The target is an immunity 22 family protein from Cellulophaga lytica.

Target sequence: MSNIHLWIGNVNSSENEYDEYFDQDDEICGFCIDTGEEEYDEDFIGAIPKYEKLLDVKDILEDTILSKEEYQKVISICEQKGLNKVNATFYYSDTELKPDIRKMYNGLHYIGLFKSEMA

Starting antibody Fv, numbered sequentially along each chain: VH: EVQLLESGGGLVQPGGSLRLSCAASGFTLSSYFMSWVRQAPGKGLEWVSAIRGVVATTYYADSVKGRFTISRDNSKNTLYLQMNSLRAEDTAVYYCAKHDKLNFAIDFWGQGTLVTVSS VL: DIQMTQSPSSLSASVGDRVTITCRASQSVSKKLNWYQQKPGKAPKLLIYAASKLQSGVPSRFSGSGSGTDFTLTISSLQPEDFATYYCQQSKWPYTTFGQGTKVEIK

The two are predicted to dock like this:
Amino acid sequence: MSNIHLWIGNVNSSENEYDEYFDQDDEICGFCIDTGEEEYDEDFIGAIPKYEKLLDVKDILEDTILSKEEYQKVISICEQKGLNKVNATFYYSDTELKPDIRKMYNGLHYIGLFKSEMA
Amino acid sequence: EVQLLESGGGLVQPGGSLRLSCAASGFTLSSYFMSWVRQAPGKGLEWVSAIRGVVATTYYADSVKGRFTISRDNSKNTLYLQMNSLRAEDTAVYYCAKHDKLNFAIDFWGQGTLVTVSS
Amino acid sequence: DIQMTQSPSSLSASVGDRVTITCRASQSVSKKLNWYQQKPGKAPKLLIYAASKLQSGVPSRFSGSGSGTDFTLTISSLQPEDFATYYCQQSKWPYTTFGQGTKVEIK
């Protein structure tokens, strides 16, 4: 079982623009630029496609591997940030990574590091 | 253990309807992207439709849009494909497919159910 | 939308041969490329995900490589159980597509 960094937000980008942030082609990807890393491990990322409509936080968490016991903590943090309705999330398993809580990643807020249901 | 058991295939006339079922066990359907993938006799694999998330967001291949409806019943952990206005080119084995959360590859397939559309 | 073209459509090989199958996408799919094996009368089975990652329980003679538009599946030493049809699939949601398949036959 590993922990995951979790990002959640409400973004206006197209599905293609949102997904391109994670592309590791010839150019350094948006996620790599934002973390300051040369690359990320595709085995350990959940780059969930964005939704067109807004959802409750509890509903979008079901697309993730976040442990159920962490749901209420994440919901509370999101409420404190004013994130009641959201359309995007992604997560990454790397406990050495130190995301900047003040920085937006692909237009999303960094929520924290939490337990996962990764088997 | 993960299991996917399709049923509901059979012989139907053009313009007719069928509903396919896929009983899932070993995981919660609403937590994963789920697809129907078909294979015409002697042909390759063709993705047909997908459903994701608690709010049941659906996707369709152009060849079936407007005629097929993917759905599920979470209380029965069962995926459905309602097929209307069937055509000869819809003749295929239909597979129920579960996508992995991290990489979205199809990590489990059912055994398939044969749909034959013939006069 | 994104077309996947496999090459060759079929090939004949002997046990012990090194087999290479290619898959080309009409536009970049990054590393969102998966490989499946299908034997007659059976459902497909996942071999490789994320272009190069080996699925649990799959023999190490299978390997994948590539990124962007050009991808390769390699079987380093073909075994009798490897005679099958192989499919690539791009998984850049929301729409996914398969290659047309490559049939590997005994020579």
């Amino acid at each position: 079982m590993s922990n995951i960094h979790l990002w959640i937000g409400n973004v206006n980008s197209s599905e293609n623009e949102y997904d391109e942030y994670f592309d590791q082609d010839d150019e350094i990807c948006g996620f790599c630029i934002d973390t300051g890393e040369e690359e990320y491990d595709e085995d350990f990322i959940g780059a969930i496609p964005k939704y067109e409509k807004l959802l409750d936080v509890k509903d979008i968490l079901e697309d993730t591997i976040l442990s159920k016991e962490e749901y209420q903590k994440v919901i509370s943090i999101c409420e404190q940030k004013g994130l009641n309705k959201v359309n995007a999330t992604f997560y990454y398993s790397d406990t050495e990574l130190k995301p900047d809580i003040r920085k937006m990643y692909n237009g999303l807020h960094y929520i924290g590091l939490f337990k996962s249901e990764m088997a | 253990e993960v299991q996917l058991l399709e049923s509901g295939g059979g012989l139907v006339q053009p313009g007719g309807s069928l509903r396919l079922s896929c009983a899932a066990s070993g995981f919660t359907l609403s937590s994963y992207f789920m697809s129907w993938v078909r294979q015409a006799p002697g042909k390759g694999l063709e993705w047909v439709s997908a459903i994701r998330g608690v709010v049941a967001t659906t996707y369709y291949a152009d060849s079936v849009k407007g005629r097929f409806t993917i759905s599920r019943d979470n209380s029965k952990n069962t995926l459905y494909l309602q097929m209307n206005s069937l055509r000869a080119e819809d003749t295929a084995v239909y597979y129920c497919a579960k996508h992995d959360k991290l990489n979205f590859a199809i990590d489990f397939w059912g055994q398939g159910t044969l749909v034959t559309v013939s006069s | 939308d994104i077309q996947m073209t496999q090459s060759p459509s079929s090939l004949s090989a002997s046990v012990g041969d090194r087999v290479t199958i290619t898959c080309r996408a009409s536009q970049s799919v990054s590393k969102k490329l998966n490989w499946y094996q299908q034997k007659p009368g059976k459902a497909p089975k996942l071999l490789i995900y994320a272009a190069s990652k080996l699925q649990s329980g799959v023999p190490s003679r299978f390997s994948g490589s590539g990124s962007g538009t050009d991808f390769t599946l390699t079987i380093s030493s073909l075994q009798p159980e490897d005679f099958a049809t192989y499919y690539c699939q791009q998984s850049k949601w929301p729409y996914t597509t398969f290659g047309q398949g490559t049939k590997v036959e005994i020579k």

Every structure here is computed, and every verdict on binding comes from a prediction, not a measurement.

With VH Arg52 to Met and VH Lys101 to Gly, predicted affinity drops sharply. In the starting design, our first template, Arg52 of CDR-H2 forms a salt bridge with the target's Asp63, and both touches and hydrogen-bonds to Tyr51 and Pro49, the latter through its backbone. Lys101 of CDR-H3 hydrogen-bonds to the target backbone at Glu62 and Thr64. Neither new side chain can donate such bonds, and the variant cannot be placed reliably on the target.

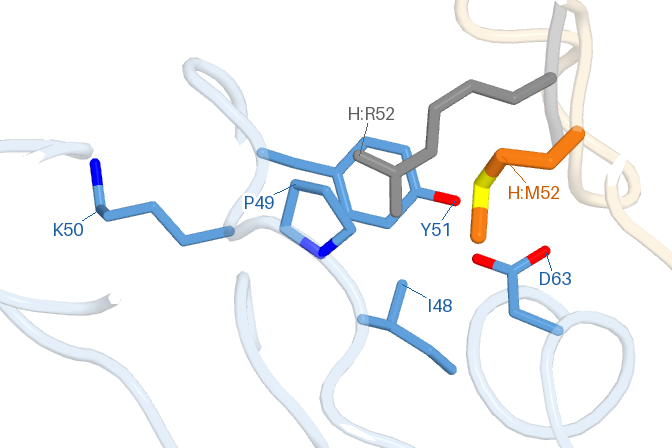
VH Arg52 to Met, with the old side chain in gray, the new one in orange, and target residues including Pro49, Tyr51 and Asp63 in blue. Dashes in these pictures mark polar contacts in a single prediction; the discussion ignores those that don't recur across predictions.

Swap in VH Lys101 to Tyr and VL Ser30 to Thr, and the antibody is predicted to bind much more weakly. Ser30, in CDR-L1, lies against the target's Asp23 and bonds to the Gln24 backbone. Threonine keeps a hydroxyl, so losing the lysine's flexible reach and charged tip seems the likelier problem, though no trustworthy complex emerges to check this.

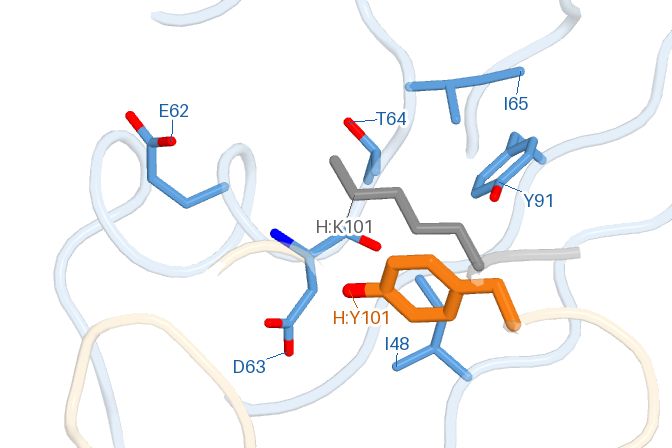
VH Lys101 to Tyr, near target Glu62, Asp63 and Thr64.

Changing VH Met34 to Ile and VH Leu102 to Tyr improves predicted binding. Leu102, in CDR-H3, touches the target's Tyr91 and Met118. Tyrosine lies against Phe44, Ile45, Ile65 and Tyr91 and hydrogen-bonds to Ser93, a natural fit for a ring with a polar tip. VH Val55 also gains contact with target Tyr51. Position 34, in CDR-H1, has no lasting contact either way, so any contribution from it is probably indirect. This variant becomes the template.

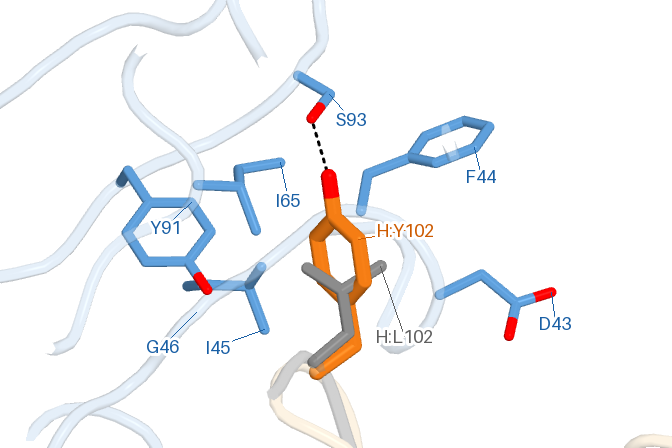
VH Leu102 to Tyr, with target Phe44, Ile45, Ile65, Tyr91 and Ser93.

Next, VH Tyr102 to Lys with VL Lys31 to Asp greatly weakens predicted affinity. Lysine trades all of the tyrosine's contacts for a hydrogen bond to the target's Asp43 backbone. In CDR-L1, Asp31 puts a negative charge beside target Glu42, where a positive one used to sit. VL Lys32 also loses its salt bridge to target Asp19, and VL Ser30 and Tyr49 each lose a contact. Lost packing and repulsion could both contribute.

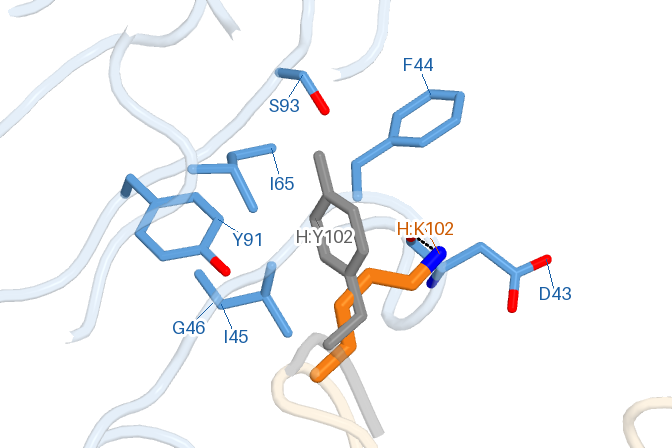
VH Tyr102 to Lys, with target Asp43, Phe44, Ile45 and Tyr91.

The combination of VH Tyr102 to Thr, VL Ala50 to Leu and VL Lys92 to Arg is a predicted improvement. Threonine keeps only the contact with target Ile45. In CDR-L2, however, Leu50 rests against target Glu42, which alanine only grazed. In CDR-L3, Arg92 forms salt bridges with target Asp19 and Asp23, where the template's lysine holds only Asp23. The VL gains may outweigh the smaller footprint at VH 102, and all three changes enter the template.

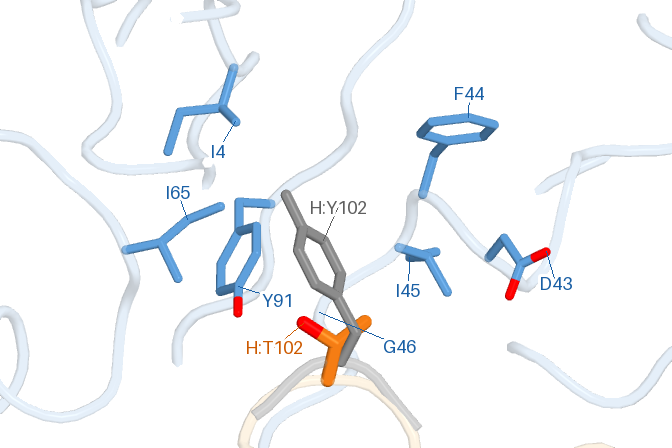
VH Tyr102 to Thr, with target Phe44, Ile45, Ile65 and Tyr91.

Under VH Arg52 to Phe and VL Lys31 to Arg, computed affinity goes down steeply. Phenylalanine touches the target's Ile48 and Asp63 but offers neither a salt bridge nor a hydrogen bond. Arg31 sits more closely against target Gln24 and Glu42, and a few contacts appear elsewhere, while VH Phe104 loses target Pro49 and VL Lys32 loses Asp19. The added contacts seem a poor substitute for the polar grip of Arg52.

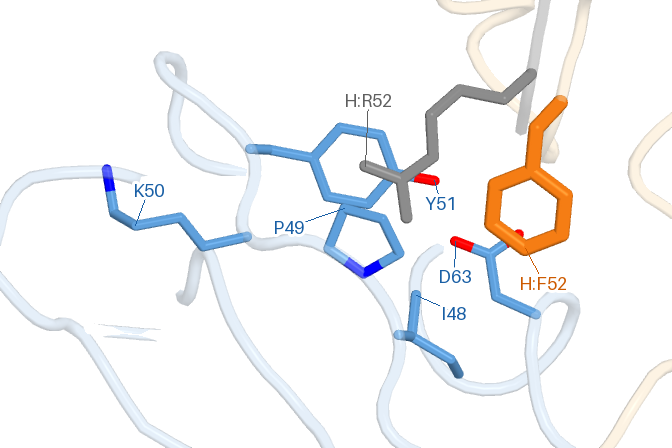
VH Arg52 to Phe, among target Ile48, Pro49, Tyr51 and Asp63.

Bring in VH Phe33 to Ser and VH Arg52 to Gln, and the result is a far weaker binder in the model. In the template, both Arg52 and Phe33, from CDR-H1, lean on the target's Pro49. Serine removes the ring, and glutamine, though able to hydrogen-bond, is shorter than arginine and uncharged. No dependable binding position is found, perhaps because both supports go at once.

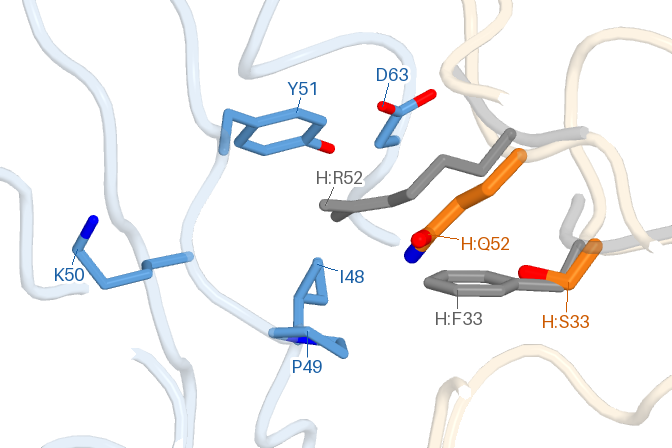
VH Arg52 to Gln and VH Phe33 to Ser, around target Pro49, Tyr51 and Asp63.

Changing VH Arg52 to Asp and VH Thr102 to Ser weakens predicted binding severely. The arrangement of the complex is too uncertain to read contacts from. Chemically, aspartate would bring a negative charge toward the target's Asp63, and serine lacks the methyl group that may help threonine sit against target Ile45.

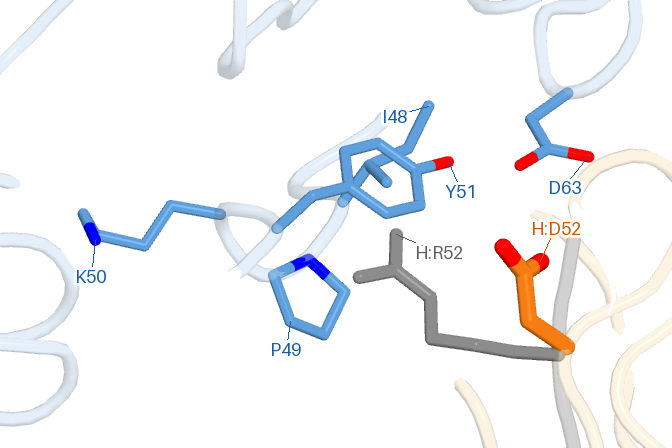
VH Arg52 to Asp, near target Pro49, Tyr51 and Asp63.

Together, VH Arg52 to Phe, VH Phe104 to Lys and VL Arg92 to Lys cut expected affinity heavily. Phe52 again trades polar bonds for contact with target Ile48 and Asp63. In CDR-H3, Phe104 covers target Ala47 and Pro49, whereas lysine only brushes Ala47. Lys92 keeps the salt bridge to target Asp23 but drops Asp19. Neighboring contacts shuffle too, so the cost cannot be assigned to one change.

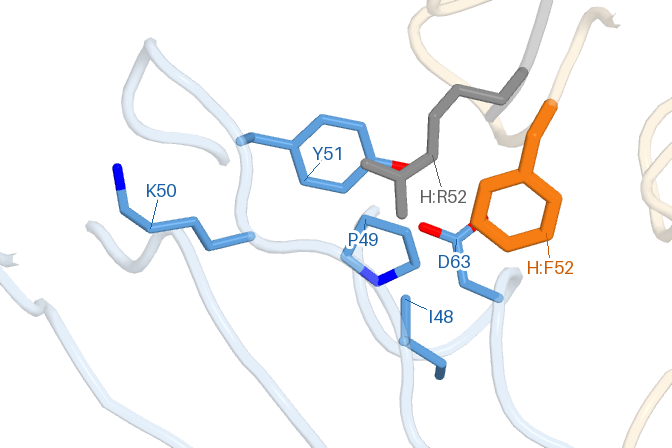
VH Arg52 to Phe, with target Ile48, Pro49 and Asp63.

The pairing of VH Thr102 to Arg and VL Ser91 to Asn comes out as a predicted improvement. Arginine keeps the contact with target Ile45, adds Phe44 and hydrogen-bonds to the Asp43 backbone. Lysine made that bond earlier without the packing, which suggests that doing both matters. VH Lys101 and Phe104 also pick up target Ile65 and Ile48, respectively. Position 91, in CDR-L3, makes no persistent contact before or after, leaving its role unexplained. Both changes join the template.

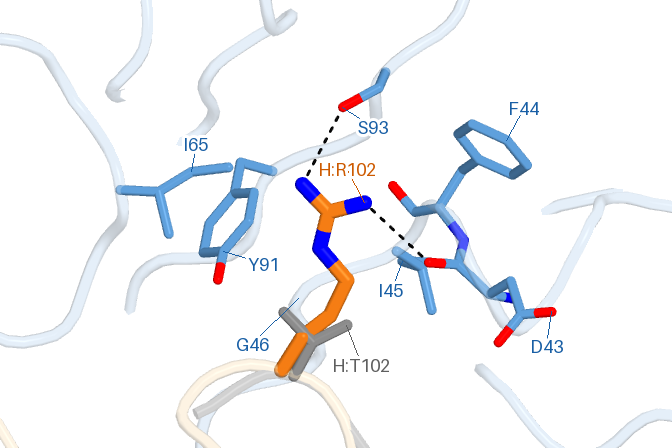
VH Thr102 to Arg, beside target Asp43, Phe44 and Ile45.

With VH Arg102 to Leu and VL Leu50 to Ala, predicted affinity goes down. Both changes restore starting residues. Leu102 touches the target's Tyr91 but gives up Asp43, Phe44 and Ile45, while Ala50 no longer holds contact with Glu42. Both losses fall on the same short stretch of the target, which probably explains the decline.

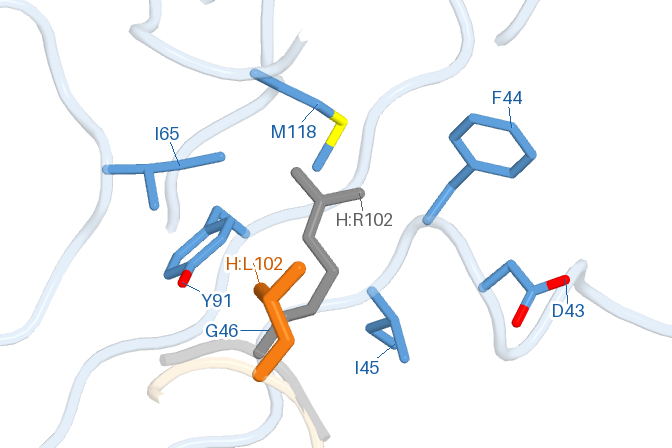
VH Arg102 to Leu, with target Asp43, Phe44, Ile45 and Tyr91.

Swap in VH Arg52 to Ile and VH Val54 to Tyr, and the antibody ends up a much weaker binder by prediction. Isoleucine keeps none of the arginine's contacts, and nearby VH Thr57 loses target Tyr51. Tyr54, also in CDR-H2, preserves the valine's contacts with target Asp59 and Glu62 and adds a hydrogen bond from its backbone to Asp63. That points to position 52 as the likelier cause.

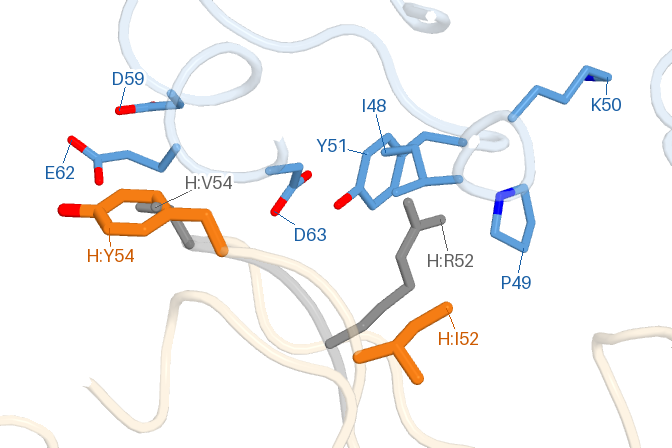
VH Val54 to Tyr and VH Arg52 to Ile, with target Pro49, Tyr51, Asp59, Glu62 and Asp63.

Changing VH Lys101 to Phe and VL Arg92 to Lys weakens modelled binding. Phenylalanine lies along the target's Asp63, Thr64 and Ile65 as lysine does, but cannot bond to the backbone of Glu62 and Thr64. Lys92 keeps both salt bridges this time, to target Asp19 and Asp23, so the missing hydrogen bonds at VH 101 are the more plausible explanation.

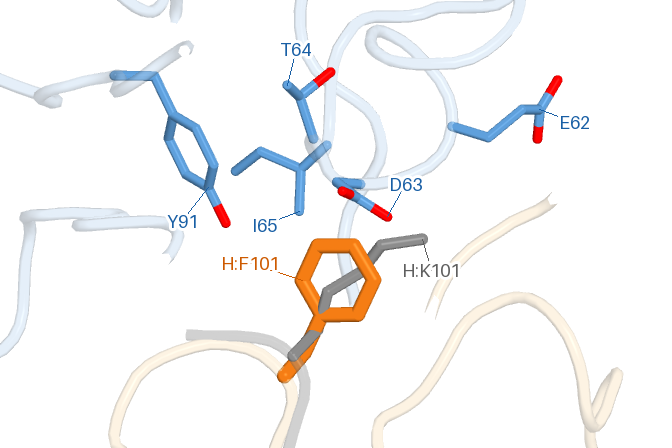
VH Lys101 to Phe, along target Glu62, Asp63, Thr64 and Ile65.

In CDR-L1, VL Lys31 to Asn with VL Lys32 to Asp lowers predicted affinity by a wide margin. The template's lysines form salt bridges with target Glu42 and Asp19, respectively. Asn31 manages a hydrogen bond to Glu42, but Asp32 loses Asp19 and sits close to the like-charged Asp23. VL Arg92 lets go of Asp19 as well. This acidic surface appears to need positive partners.

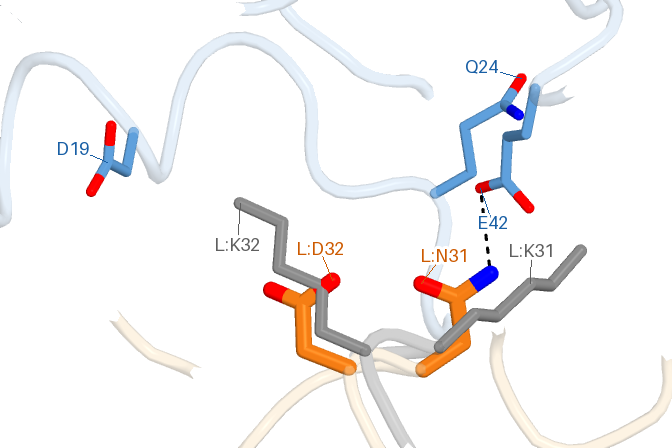
VL Lys31 to Asn and VL Lys32 to Asp, with target Asp19, Gln24 and Glu42.

Taken together, VH Thr57 to Asp and VL Lys31 to Glu are a large predicted setback. Asp57, in CDR-H2, still touches the target's Tyr51. Glu31 still touches target Glu42, but a salt bridge has become a meeting of two negative charges. VH Val55 gains target Lys53, and VH Phe104 loses Ile48. Repulsion is the natural suspect, as it was with aspartate at VL 31.

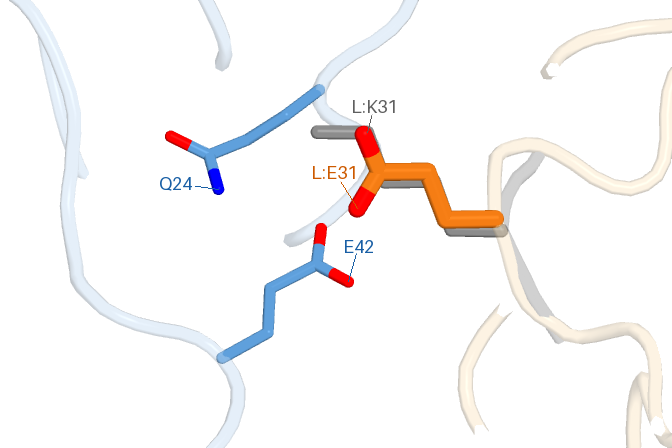
VL Lys31 to Glu, near target Gln24 and Glu42.

Under VH Arg52 to Tyr and VL Tyr49 to Trp, expected affinity falls a long way. Tyrosine has no positive charge to offer the target's Asp63. Tryptophan, at a VL framework position, removes the hydroxyl suited to the template's hydrogen bond with target Asp43. The model settles on no credible complex, so these explanations rest on chemistry alone.

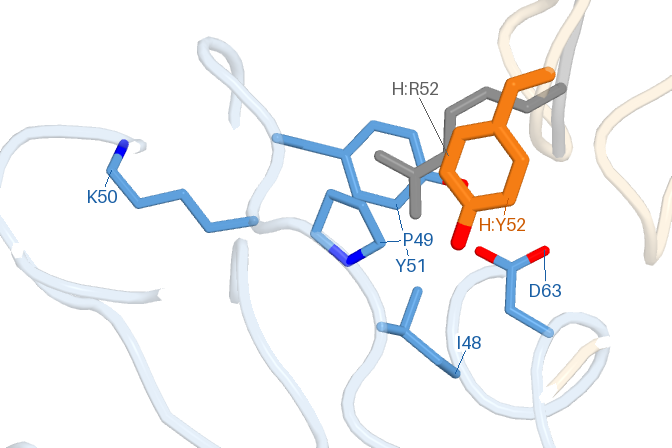
VH Arg52 to Tyr, near target Pro49, Tyr51 and Asp63.

Put in VH Arg102 to Ser and VL Tyr49 to Ser, and the predicted result is a weaker binder. Ser102 hydrogen-bonds to the target's Tyr91 but abandons Asp43, Phe44 and Ile45. Ser49 also loses its hydrogen bond to target Asp43. Both serines are hydroxyl-bearing, but they seem too short to hold this loop.

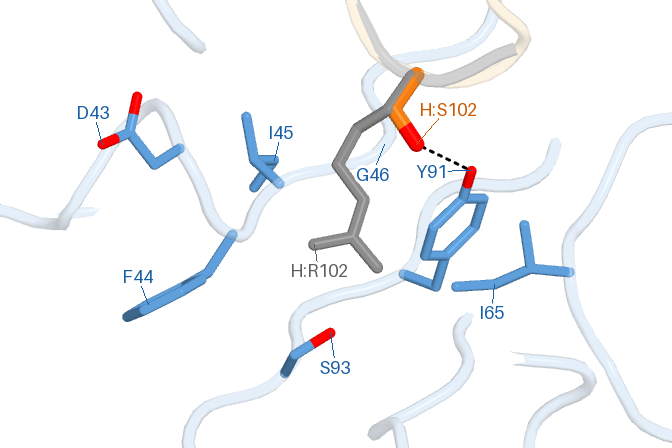
VH Arg102 to Ser, with target Asp43, Phe44, Ile45 and Tyr91.

The best design overall is the standing template, predicted to bind far better than the start and with a confidently modelled interface. It carries VH Met34 to Ile, VH Leu102 to Arg, VL Ala50 to Leu, VL Ser91 to Asn and VL Lys92 to Arg.

Its sequence: VH: EVQLLESGGGLVQPGGSLRLSCAASGFTLSSYFISWVRQAPGKGLEWVSAIRGVVATTYYADSVKGRFTISRDNSKNTLYLQMNSLRAEDTAVYYCAKHDKRNFAIDFWGQGTLVTVSS VL: DIQMTQSPSSLSASVGDRVTITCRASQSVSKKLNWYQQKPGKAPKLLIYLASKLQSGVPSRFSGSGSGTDFTLTISSLQPEDFATYYCQQNRWPYTTFGQGTKVEIK

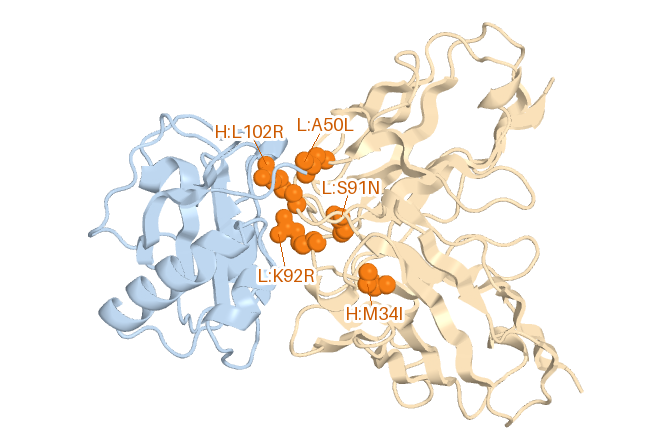
The whole final complex, with the target in pale blue, the antibody in pale orange and the side chains that differ from the start as orange spheres.

For this acidic target, the predictions favor long, positively charged side chains, though every variant combines changes and none isolates a single position. The most consistent preference is arginine at VH 52, which ties together target Pro49, Tyr51 and Asp63: every variant replacing it fares far worse. Lysine is favored at VH 101, for bonds to the target backbone at Glu62 and Thr64. On VL, the favored set is Lys31 facing target Glu42, Lys32 facing Asp19, and Arg92 spanning Asp19 and Asp23.

VH 102 is more accommodating. Tyrosine, threonine and arginine each appear in an improved variant, and each touches target Ile45, with arginine also holding Phe44 and the Asp43 backbone. The predictions also favor keeping aromatic rings at VH 33 and 104 against target Pro49, tyrosine at VL 49 for Asp43, and leucine at VL 50 against Glu42. They argue against acidic residues at VL 31 and 32, against shrinking side chains that reach the target's Glu42 to Ile45 stretch, and against trading the polar bonds of VH 52 and 101 for hydrophobic contact alone.